Replacing side chains in an antibody against Hfq

The target was the RNA-binding protein Hfq from an unclassified Hydrogenobaculum.

Target sequence: MTENLQDKILEDAKEKGIEVVIYLTRGNRIVGKVLDQDKYTVLLKSESGTNLIYKHAISTVVIEEASEN

Starting antibody Fv, numbered sequentially along each chain: VH: EVQLVESGGGLVQPGGSLRLSCAASGFTYKFGLTHWVRQAPGKGLEWVGAINMSAGVTNYADSVKGRFTISADTSKNTAYLQMNSLRAEDTAVYYCAREGSKYYLGVLQYWGQGTLVTVSS VL: DIQMTQSPSSLSASVGDRVTITCRASQVIDNKLAWYQQKPGKAPKLLIYAASTLQSGVPSRFSGSGSGTDFTLTISSLQPEDFATYYCQQTDIEPLTFGQGTKVEIK

Predicted starting complex, target first:
Amino acid sequence: MTENLQDKILEDAKEKGIEVVIYLTRGNRIVGKVLDQDKYTVLLKSESGTNLIYKHAISTVVIEEASEN
Amino acid sequence: EVQLVESGGGLVQPGGSLRLSCAASGFTYKFGLTHWVRQAPGKGLEWVGAINMSAGVTNYADSVKGRFTISADTSKNTAYLQMNSLRAEDTAVYYCAREGSKYYLGVLQYWGQGTLVTVSS
Amino acid sequence: DIQMTQSPSSLSASVGDRVTITCRASQVIDNKLAWYQQKPGKAPKLLIYAASTLQSGVPSRFSGSGSGTDFTLTISSLQPEDFATYYCQQTDIEPLTFGQGTKVEIK
């Protein structure tokens, strides 16, 4: 089985309780904490509320491990 | 207190190259985007591109894609705009601008004074 | 890309007048809109973000309204220092895009 790096990065961010920046293929960004994920989606808590994001719409995930705000 | 200072503008011939700098001070965060916005004489504002300085993620307007490159030196808190294959329509005042927090994405809270680039024979 | 259509392109008004500038986005951007003031020879200055939130240090005569696609900047009582060009900008999707600008001239 091939390890899914996207799933691993998102699960690690969830476990550490750190914020991620998710760049969407539409061209916008969402900043928040990963609440959960499944095969096709990630659930993200942002300032504007809870977002269900389809993984095929993600272009880049940025994790800043030292950030605490 | 946040300050942005552009430098490196000047006169250059068509086809030439020029590198602009945007030195920032007063920021403790590195995750916000730094943007380049230009304004041709007597015209409106045009977004050129942006960089996430901590991650190096960049994006560009179609009008400059392939000719301009945004980079950063995080140790100097400085972003750069490398402009290649310059054309007369690239003549503008170039501003750098920065987002002020992760909660107001795309909002250009801080602006430098601008640096003039003139592309002329 | 999101096109921002701003109107009018210019206007003349007297000190004390109520001035209204409109901005329309080519698609829904919720409240992701900023307004900037630019005086000749100066960088733009942020006035309003999130459609209606006043930036710190901006006089209360400035207000913003709207959501979705239609937005308005209002100056309730125009002052001599408000002579400037005003830009709307959508903050939703890169490329970030600006309206064409509205030049406000004092009669």
């Amino acid at each position: 089985m091939t390890e899914n790096l996207q799933d691993k990065i998102l699960e690690d961010a969830k476990e550490k309780g750190i914020e991620v920046v998710i760049y969407l293929t539409r061209g916008n960004r969402i900043v928040g904490k990963v609440l959960d994920q499944d095969k096709y989606t990630v659930l993200l808590k942002s300032e504007s509320g809870t977002n269900l994001i389809y993984k095929h719409a993600i272009s880049t995930v940025v994790i800043e491990e030292a950030s605490e705000n | 207190e946040v300050q942005l200072v552009e430098s490196g503008g000047g006169l250059v011939q068509p086809g030439g190259s020029l590198r602009l700098s945007c030195a920032a001070s007063g920021f403790t965060y590195k995750f916000g985007l730094t943007h380049w916005v230009r304004q041709a004489p007597g015209k409106g504002l045009e977004w050129v591109g942006a960089i996430n300085m901590s991650a190096g993620v960049t994006n560009y307007a179609d009008s400059v894609k392939g000719r301009f490159t945004i980079s950063a030196d995080t140790s100097k808190n400085t972003a750069y705009l490398q402009m290649n294959s310059l054309r007369a329509e690239d003549t503008a005042v170039y501003y750098c601008a920065r987002e002020g927090s992760k909660y107001y994405l795309g909002v250009l809270q801080y602006w430098g004074q601008g640096t003039l680039v003139t592309v002329s024979s | 890309d999101i096109q921002m259509t701003q109107s009018p392109s210019s206007l003349s008004a007297s000190v004390g007048d109520r001035v209204t500038i409109t901005c329309r986005a080519s698609q829904v951007i919720d409240n992701k809109l900023a307004w900037y003031q630019q005086k000749p020879g100066k960088a733009p200055k942020l006035l309003i973000y999130a459609a209606s939130t006043l930036q710190s240090g901006v006089p209360s005569r400035f207000s913003g309204s709207g959501s979705g696609t239609d937005f308005t900047l209002t100056i309730s009582s125009l002052q001599p220092e408000d002579f400037a060009t005003y830009y709307c900008q959508q903050t939703d999707i890169e490329p970030l895009t600006f309206g064409q600008g509205t030049k406000v001239e004092i009669k």

Every structure and binding effect described here was computed rather than measured.

The first candidate carried VH F31Y+L105F. In CDR-H1, Phe31 had rested against Hfq Glu64, while Leu105 in CDR-H3 had lain on Hfq Arg29 and Val31. The pair was predicted to boost binding greatly, and this became the best design so far. VH Tyr31 reached Hfq Val62 as well as Glu64 and hydrogen-bonded to the Glu65 backbone, and VH Phe105 covered Hfq Asn28 and Arg29. The antibody shifted, giving VH Ser101 and Lys102 backbone hydrogen bonds with Hfq Arg29 and moving VH Leu33 from that arginine onto Hfq Tyr23. The added hydroxyl and the aromatic ring beside arginine may both have helped, but their shares could not be separated.

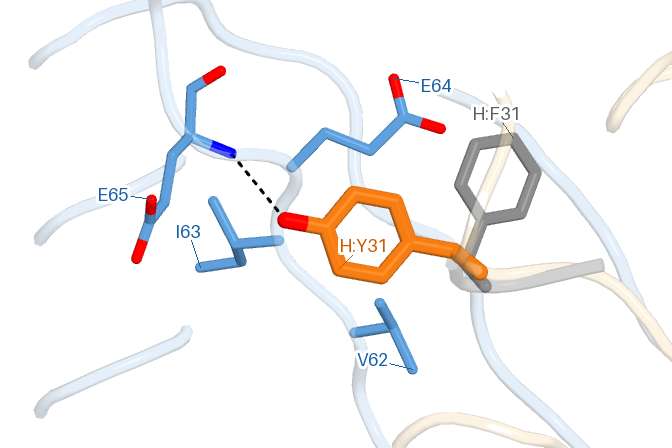
VH F31Y near Hfq Val62, Ile63, Glu64 and Glu65, with the old binder laid onto the new pose, the old side chain gray, the new one orange and target residues blue. Here and below, any dashes link polar atoms that lie close in one sampled model; the description keeps to bonds found in a majority of the models.

Next came VH Y31L, replacing the tyrosine that touched Hfq Val62, Glu64 and the Glu65 backbone. The result was a predicted loss, so tyrosine stayed. Leucine kept only the Glu64 contact, and a backbone hydrogen bond between VL Asp92 and Hfq Asn28 also disappeared. A shorter side chain without a hydroxyl probably could not supply what tyrosine offered in this design.

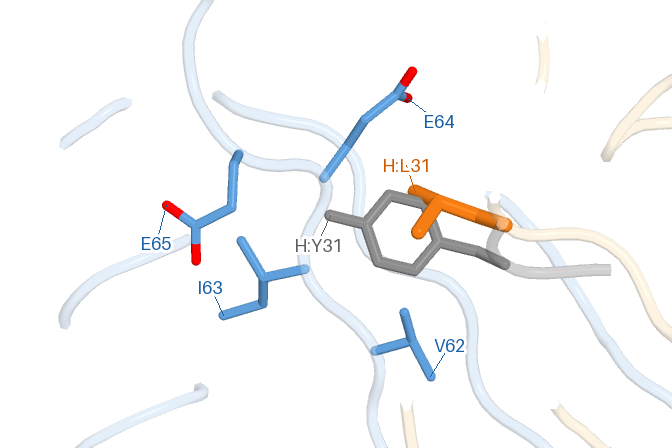
VH Y31L beside Hfq Val62, Ile63, Glu64 and Glu65.

In VH G32S+Y104L+F105Y, Gly32 had grazed Hfq Tyr23 and Arg29, VH Tyr104 had grazed the same arginine, and VH Phe105 had lain against Hfq Asn28 and Arg29. This candidate was predicted to be severely damaging and was dropped. It could not be placed reliably on Hfq, so no new contacts were available to identify the responsible replacement.

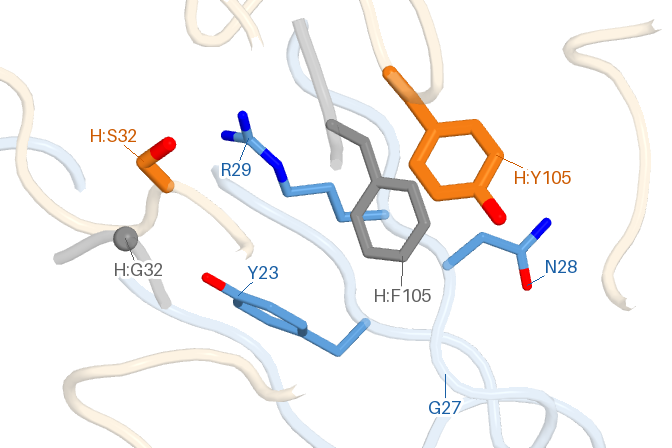
VH F105Y and G32S with Hfq Tyr23, Gly27, Asn28 and Arg29.

VH L33E+Y103D+F105L changed the leucine on Hfq Tyr23, the tyrosine that hydrogen-bonded to Hfq Glu19 and leaned on Glu19 and Val31, and the phenylalanine over Hfq Asn28 and Arg29. The combination was predicted to diminish binding and was not kept. In a shifted pose, VH Glu33 made a hydrogen bond to Hfq Tyr23 and a salt bridge with Arg29, and VH Leu105 met Hfq Arg29 and Val31. However, VH Asp103 sat near the likewise negative Hfq Glu47. Repulsion and the removal of two aromatic rings may have outweighed the new polar bonds.

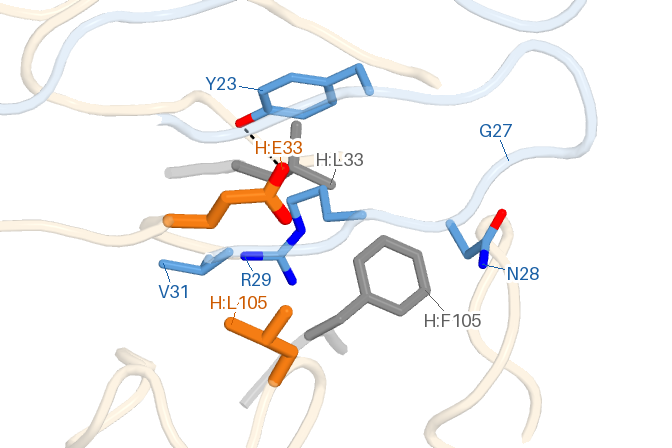
VH F105L and L33E among Hfq Tyr23, Gly27, Asn28, Arg29 and Val31.

The replacement VH G32E put an acidic side chain where glycine had only brushed Hfq Tyr23 and Arg29. A predicted loss followed, and glycine remained. The glutamate hardly reached Arg29 and formed no salt bridge. Although some contacts appeared elsewhere, VH Tyr31 lost its bond to the Hfq Glu65 backbone, suggesting that the larger residue disturbed its loop.

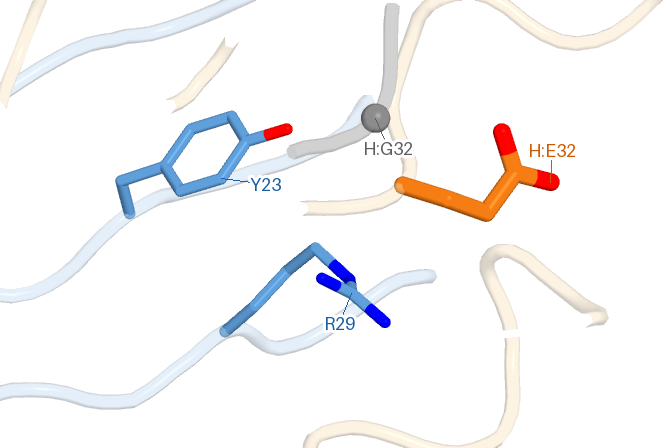
VH G32E near Hfq Tyr23 and Arg29.

Another candidate was VH Y29T+E99R. Tyr29 had made marginal contact with Hfq Arg29 and Glu64, whereas VH Glu99 had formed a salt bridge with that arginine. The predicted loss was large, and neither replacement was retained. No dependable pose emerged. Turning an attractive charge pair into two positive charges was a plausible cause, though the threonine might have contributed.

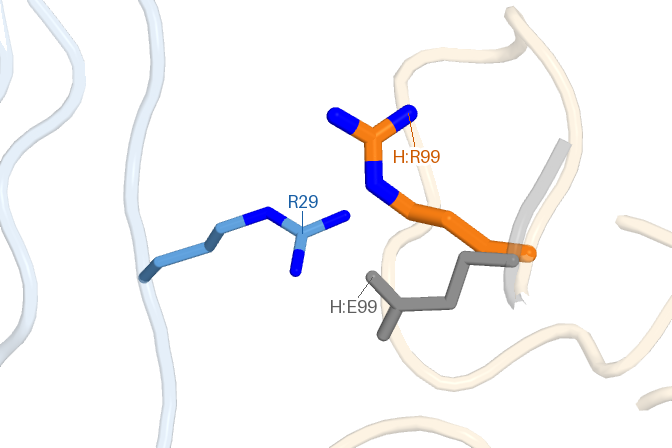
VH E99R beside Hfq Arg29, with the variant laid onto the earlier design's pose.

VH L33A+F105L was then combined with VL D92S. The VH residues had contacted Hfq Tyr23 and the Asn28–Arg29 stretch, respectively, and VL Asp92 had shared a backbone hydrogen bond with Hfq Asn28. Together they were predicted to diminish binding sharply and were discarded. The pose was uncertain, but shrinking two hydrophobic side chains could have left too little surface against the target.

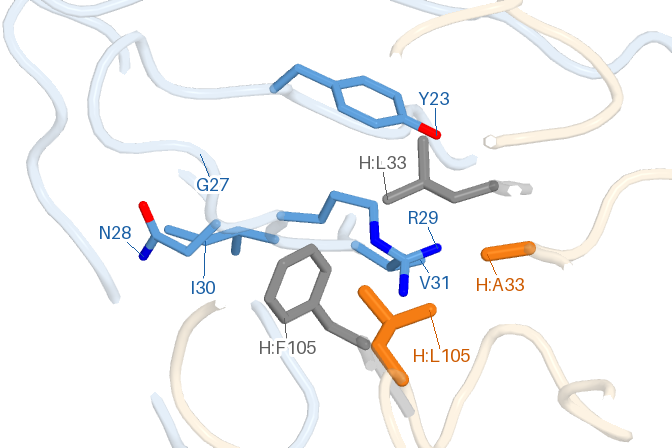
VH F105L and L33A with Hfq Tyr23, Gly27, Asn28, Arg29, Ile30 and Val31.

In CDR-H2, VH N52L replaced an asparagine that lay against Hfq Tyr23. This was predicted to be advantageous and gave the new best design so far. Leucine contacted both Tyr23 and Thr60 of Hfq. Since the asparagine had already lost its original hydrogen bond to Tyr23, a nonpolar side chain probably suited this strand surface better. The predicted gain came even though the hydrogen bonds from VH Tyr31 to Hfq Glu65 and from VL Asp92 to Hfq Asn28 were lost.

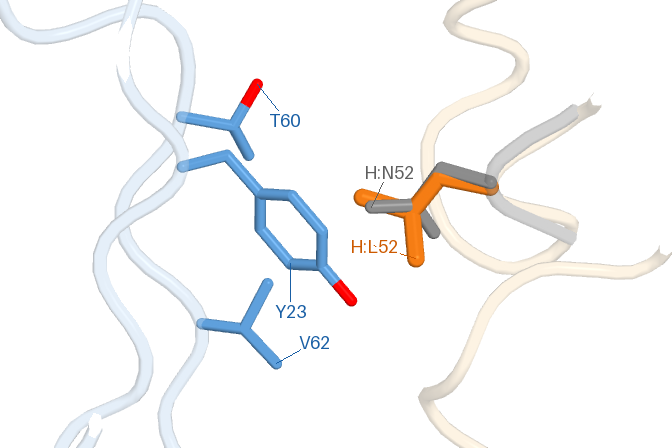
VH N52L beside Hfq Tyr23, Thr60 and Val62.

With VH L33Y, an aromatic ring took the place of the leucine resting on Hfq Tyr23. It brought a large predicted loss, so leucine was retained. There was no trustworthy pose to inspect, but this lone replacement showed that the position was sensitive, perhaps because it had little room for a ring.

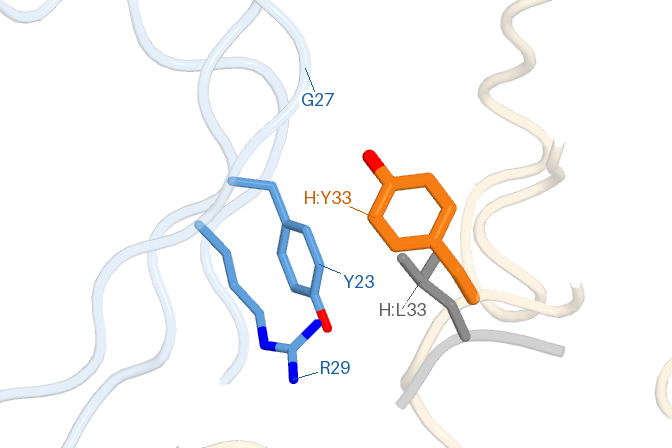
VH L33Y near Hfq Tyr23, Gly27 and Arg29.

The following candidate joined VH L52I to VL D30N+E94M. VH Leu52 had touched Hfq Tyr23 and Thr60, VL Asp30 had no lasting target contact, and VL Glu94 had lain against Hfq Gly27, their backbones hydrogen-bonded. The set was predicted to boost binding and was carried forward as the best design so far. The new residues kept the same contacts, and VH Tyr31 lost a backbone hydrogen bond with Hfq Tyr23, so the contacts did not explain the gain. Isoleucine's branching or the removal of two negative charges might have mattered.

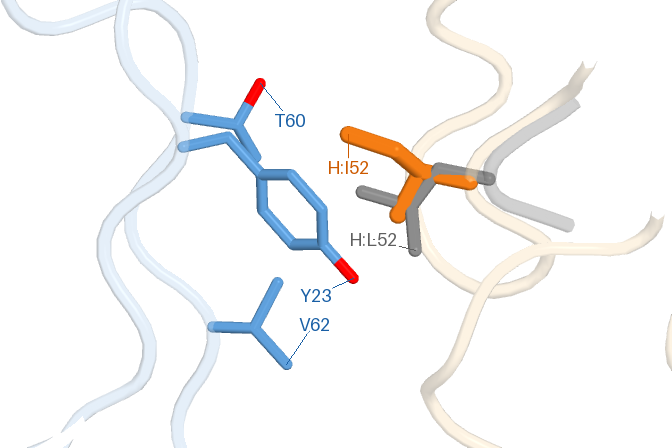
VH L52I with Hfq Tyr23, Thr60 and Val62.

VH F105L + VL M94E restored two starting residues, where phenylalanine had covered Hfq Asn28 and Arg29 and methionine had adjoined Hfq Gly27. The reversal was predicted to be damaging and was set aside. Both positions kept their partners, and VH Tyr29 even gained a hydrogen bond to Hfq Glu64, leaving no obvious explanation. Phenylalanine's broad face, methionine's neutrality or both may have suited the site better.

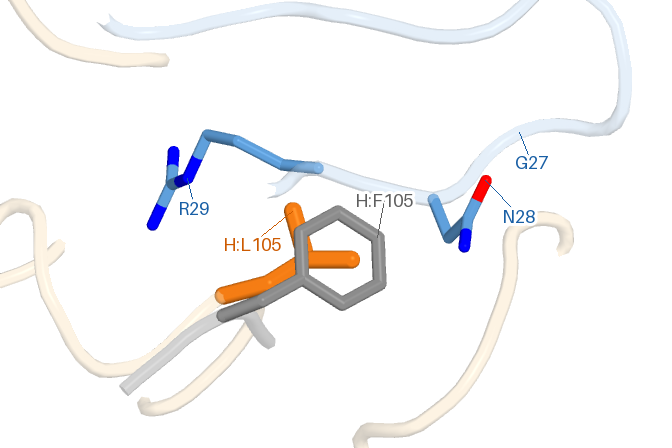
VH F105L beside Hfq Gly27, Asn28 and Arg29.

Next, VH L33E+S101P was paired with VL D92G. VH Leu33 had pressed on Hfq Tyr23, while VH Ser101 and VL Asp92 had only skimmed Hfq Arg29 and Asn28, respectively. A steep predicted loss ruled this candidate out, and its placement was unresolved. Proline restricts a backbone and glycine loosens it, so altered loop shapes may have compounded the loss of leucine.

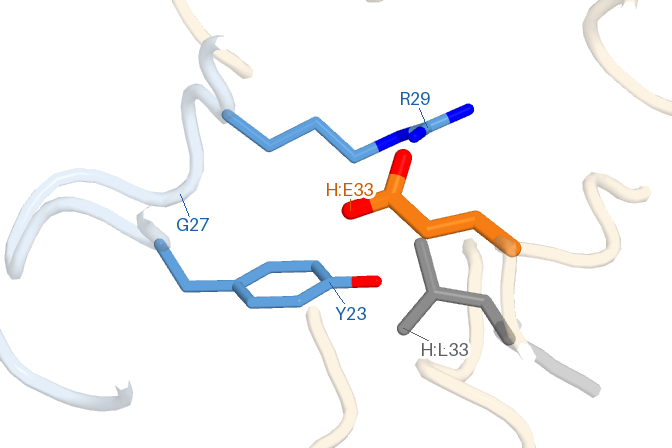
VH L33E near Hfq Tyr23, Gly27 and Arg29.

VH Y31L+I52L exchanged the tyrosine on Hfq Val62 and Glu64 and the isoleucine on Hfq Tyr23 and Thr60. It was predicted to be tolerated, with no clear change, and the best design so far stood. The leucines preserved those contacts, and VH Leu31 added a backbone hydrogen bond with Hfq Tyr23. Y31L may have cost less than before because tyrosine's bond to Hfq Glu65 was already gone, although the accompanying replacement clouded the comparison.

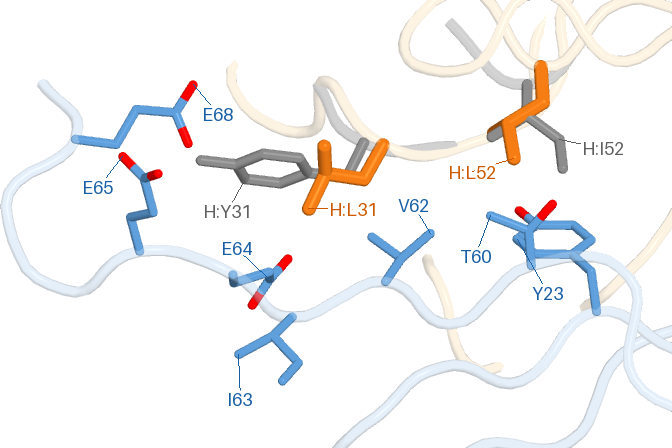
VH Y31L and I52L among Hfq Tyr23, Thr60, Val62, Ile63, Glu64, Glu65 and Glu68.

Two serines changed in VH S54G+S101T, having lightly touched Hfq Val62 and Arg29, respectively. The pair was predicted to diminish binding greatly, and both serines stayed. Without a reliable pose, contacts offered no explanation. Glycine's flexibility or threonine's branching might have reshaped a loop.

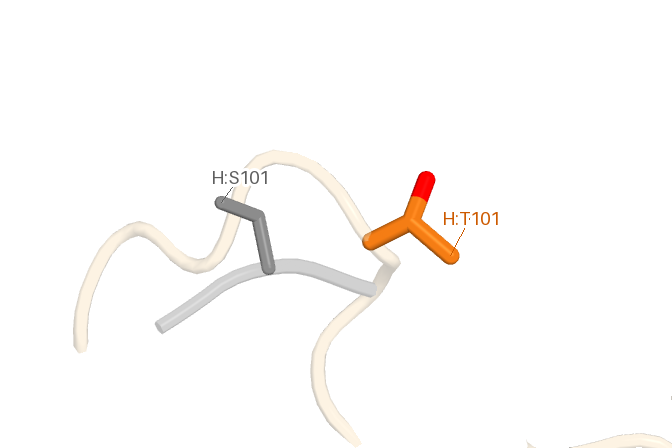
VH S101T, with the variant laid onto the earlier design's pose and no Hfq residue near enough to draw.

VH Y31H substituted a smaller ring for the tyrosine lying on Hfq Val62 and Glu64. Predicted binding was essentially unchanged, and tyrosine was kept. Histidine touched the same residues, consistent with this position now supplying mainly surface contact, with no need for the hydroxyl.

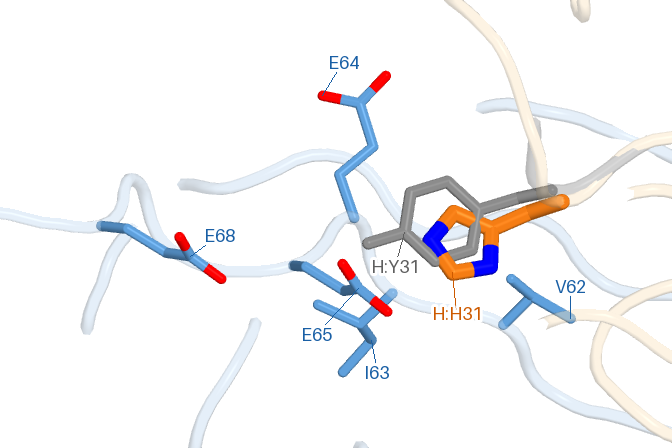
VH Y31H beside Hfq Val62, Ile63, Glu64, Glu65 and Glu68.

In VH L33A+F105A, alanines replaced the leucine on Hfq Tyr23 and the phenylalanine on Hfq Asn28 and Arg29. This was predicted to be highly damaging and was rejected. No convincing pose was found. As with the earlier candidate containing L33A+F105L, the smaller side chains probably could not fill the interface.

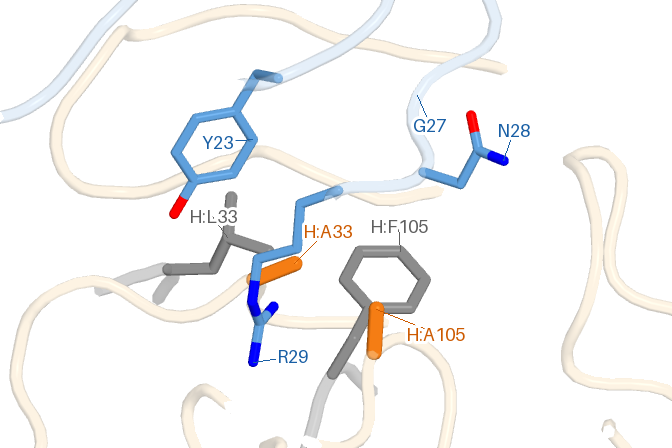
VH F105A and L33A with Hfq Tyr23, Gly27, Asn28 and Arg29.

The best design overall carried VH F31Y+N52I+L105F and VL D30N+E94M. It showed a large predicted gain over the starting antibody, with moderate confidence in its modelled interface.

Final sequence: VH: EVQLVESGGGLVQPGGSLRLSCAASGFTYKYGLTHWVRQAPGKGLEWVGAIIMSAGVTNYADSVKGRFTISADTSKNTAYLQMNSLRAEDTAVYYCAREGSKYYFGVLQYWGQGTLVTVSS VL: DIQMTQSPSSLSASVGDRVTITCRASQVINNKLAWYQQKPGKAPKLLIYAASTLQSGVPSRFSGSGSGTDFTLTISSLQPEDFATYYCQQTDIMPLTFGQGTKVEIK

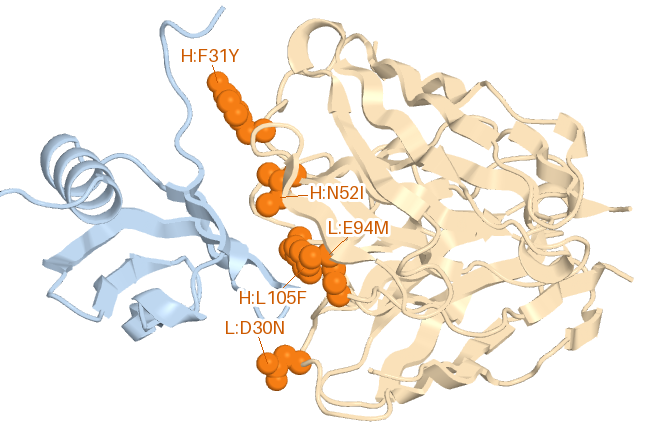
The whole final complex, with Hfq pale blue, the antibody pale orange and side chains that differ from the start as orange spheres.

For this target, the predictions favored medium-sized aliphatic side chains around Hfq Tyr23: leucine at VH 33, and isoleucine or leucine at VH 52, which also reached Hfq Thr60. Phenylalanine at VH 105 appeared to suit Hfq Asn28 and Arg29, though it was never changed alone. Tyrosine at VH 31 covered Hfq Val62 and Glu64, and in the final background histidine was tolerated there, as was leucine alongside I52L.

Around this core, the favored design paired opposite charges, VH Glu99 with Hfq Arg29 and VH Lys102 with Hfq Glu19, and kept VH Tyr103 on Hfq Glu19 and Val31. VL Ile93 and Met94 supplied nonpolar contact around Hfq Arg26 and Gly27, with a backbone bond to the glycine. The predictions disfavored glutamate at VH 32 and tyrosine at VH 33. Less directly, combined replacements argued against shrinking VH 33 and 105 together, placing like charges near Hfq Arg29 or Glu47, and replacing VH Ser101 with proline or threonine, however small its contact seemed.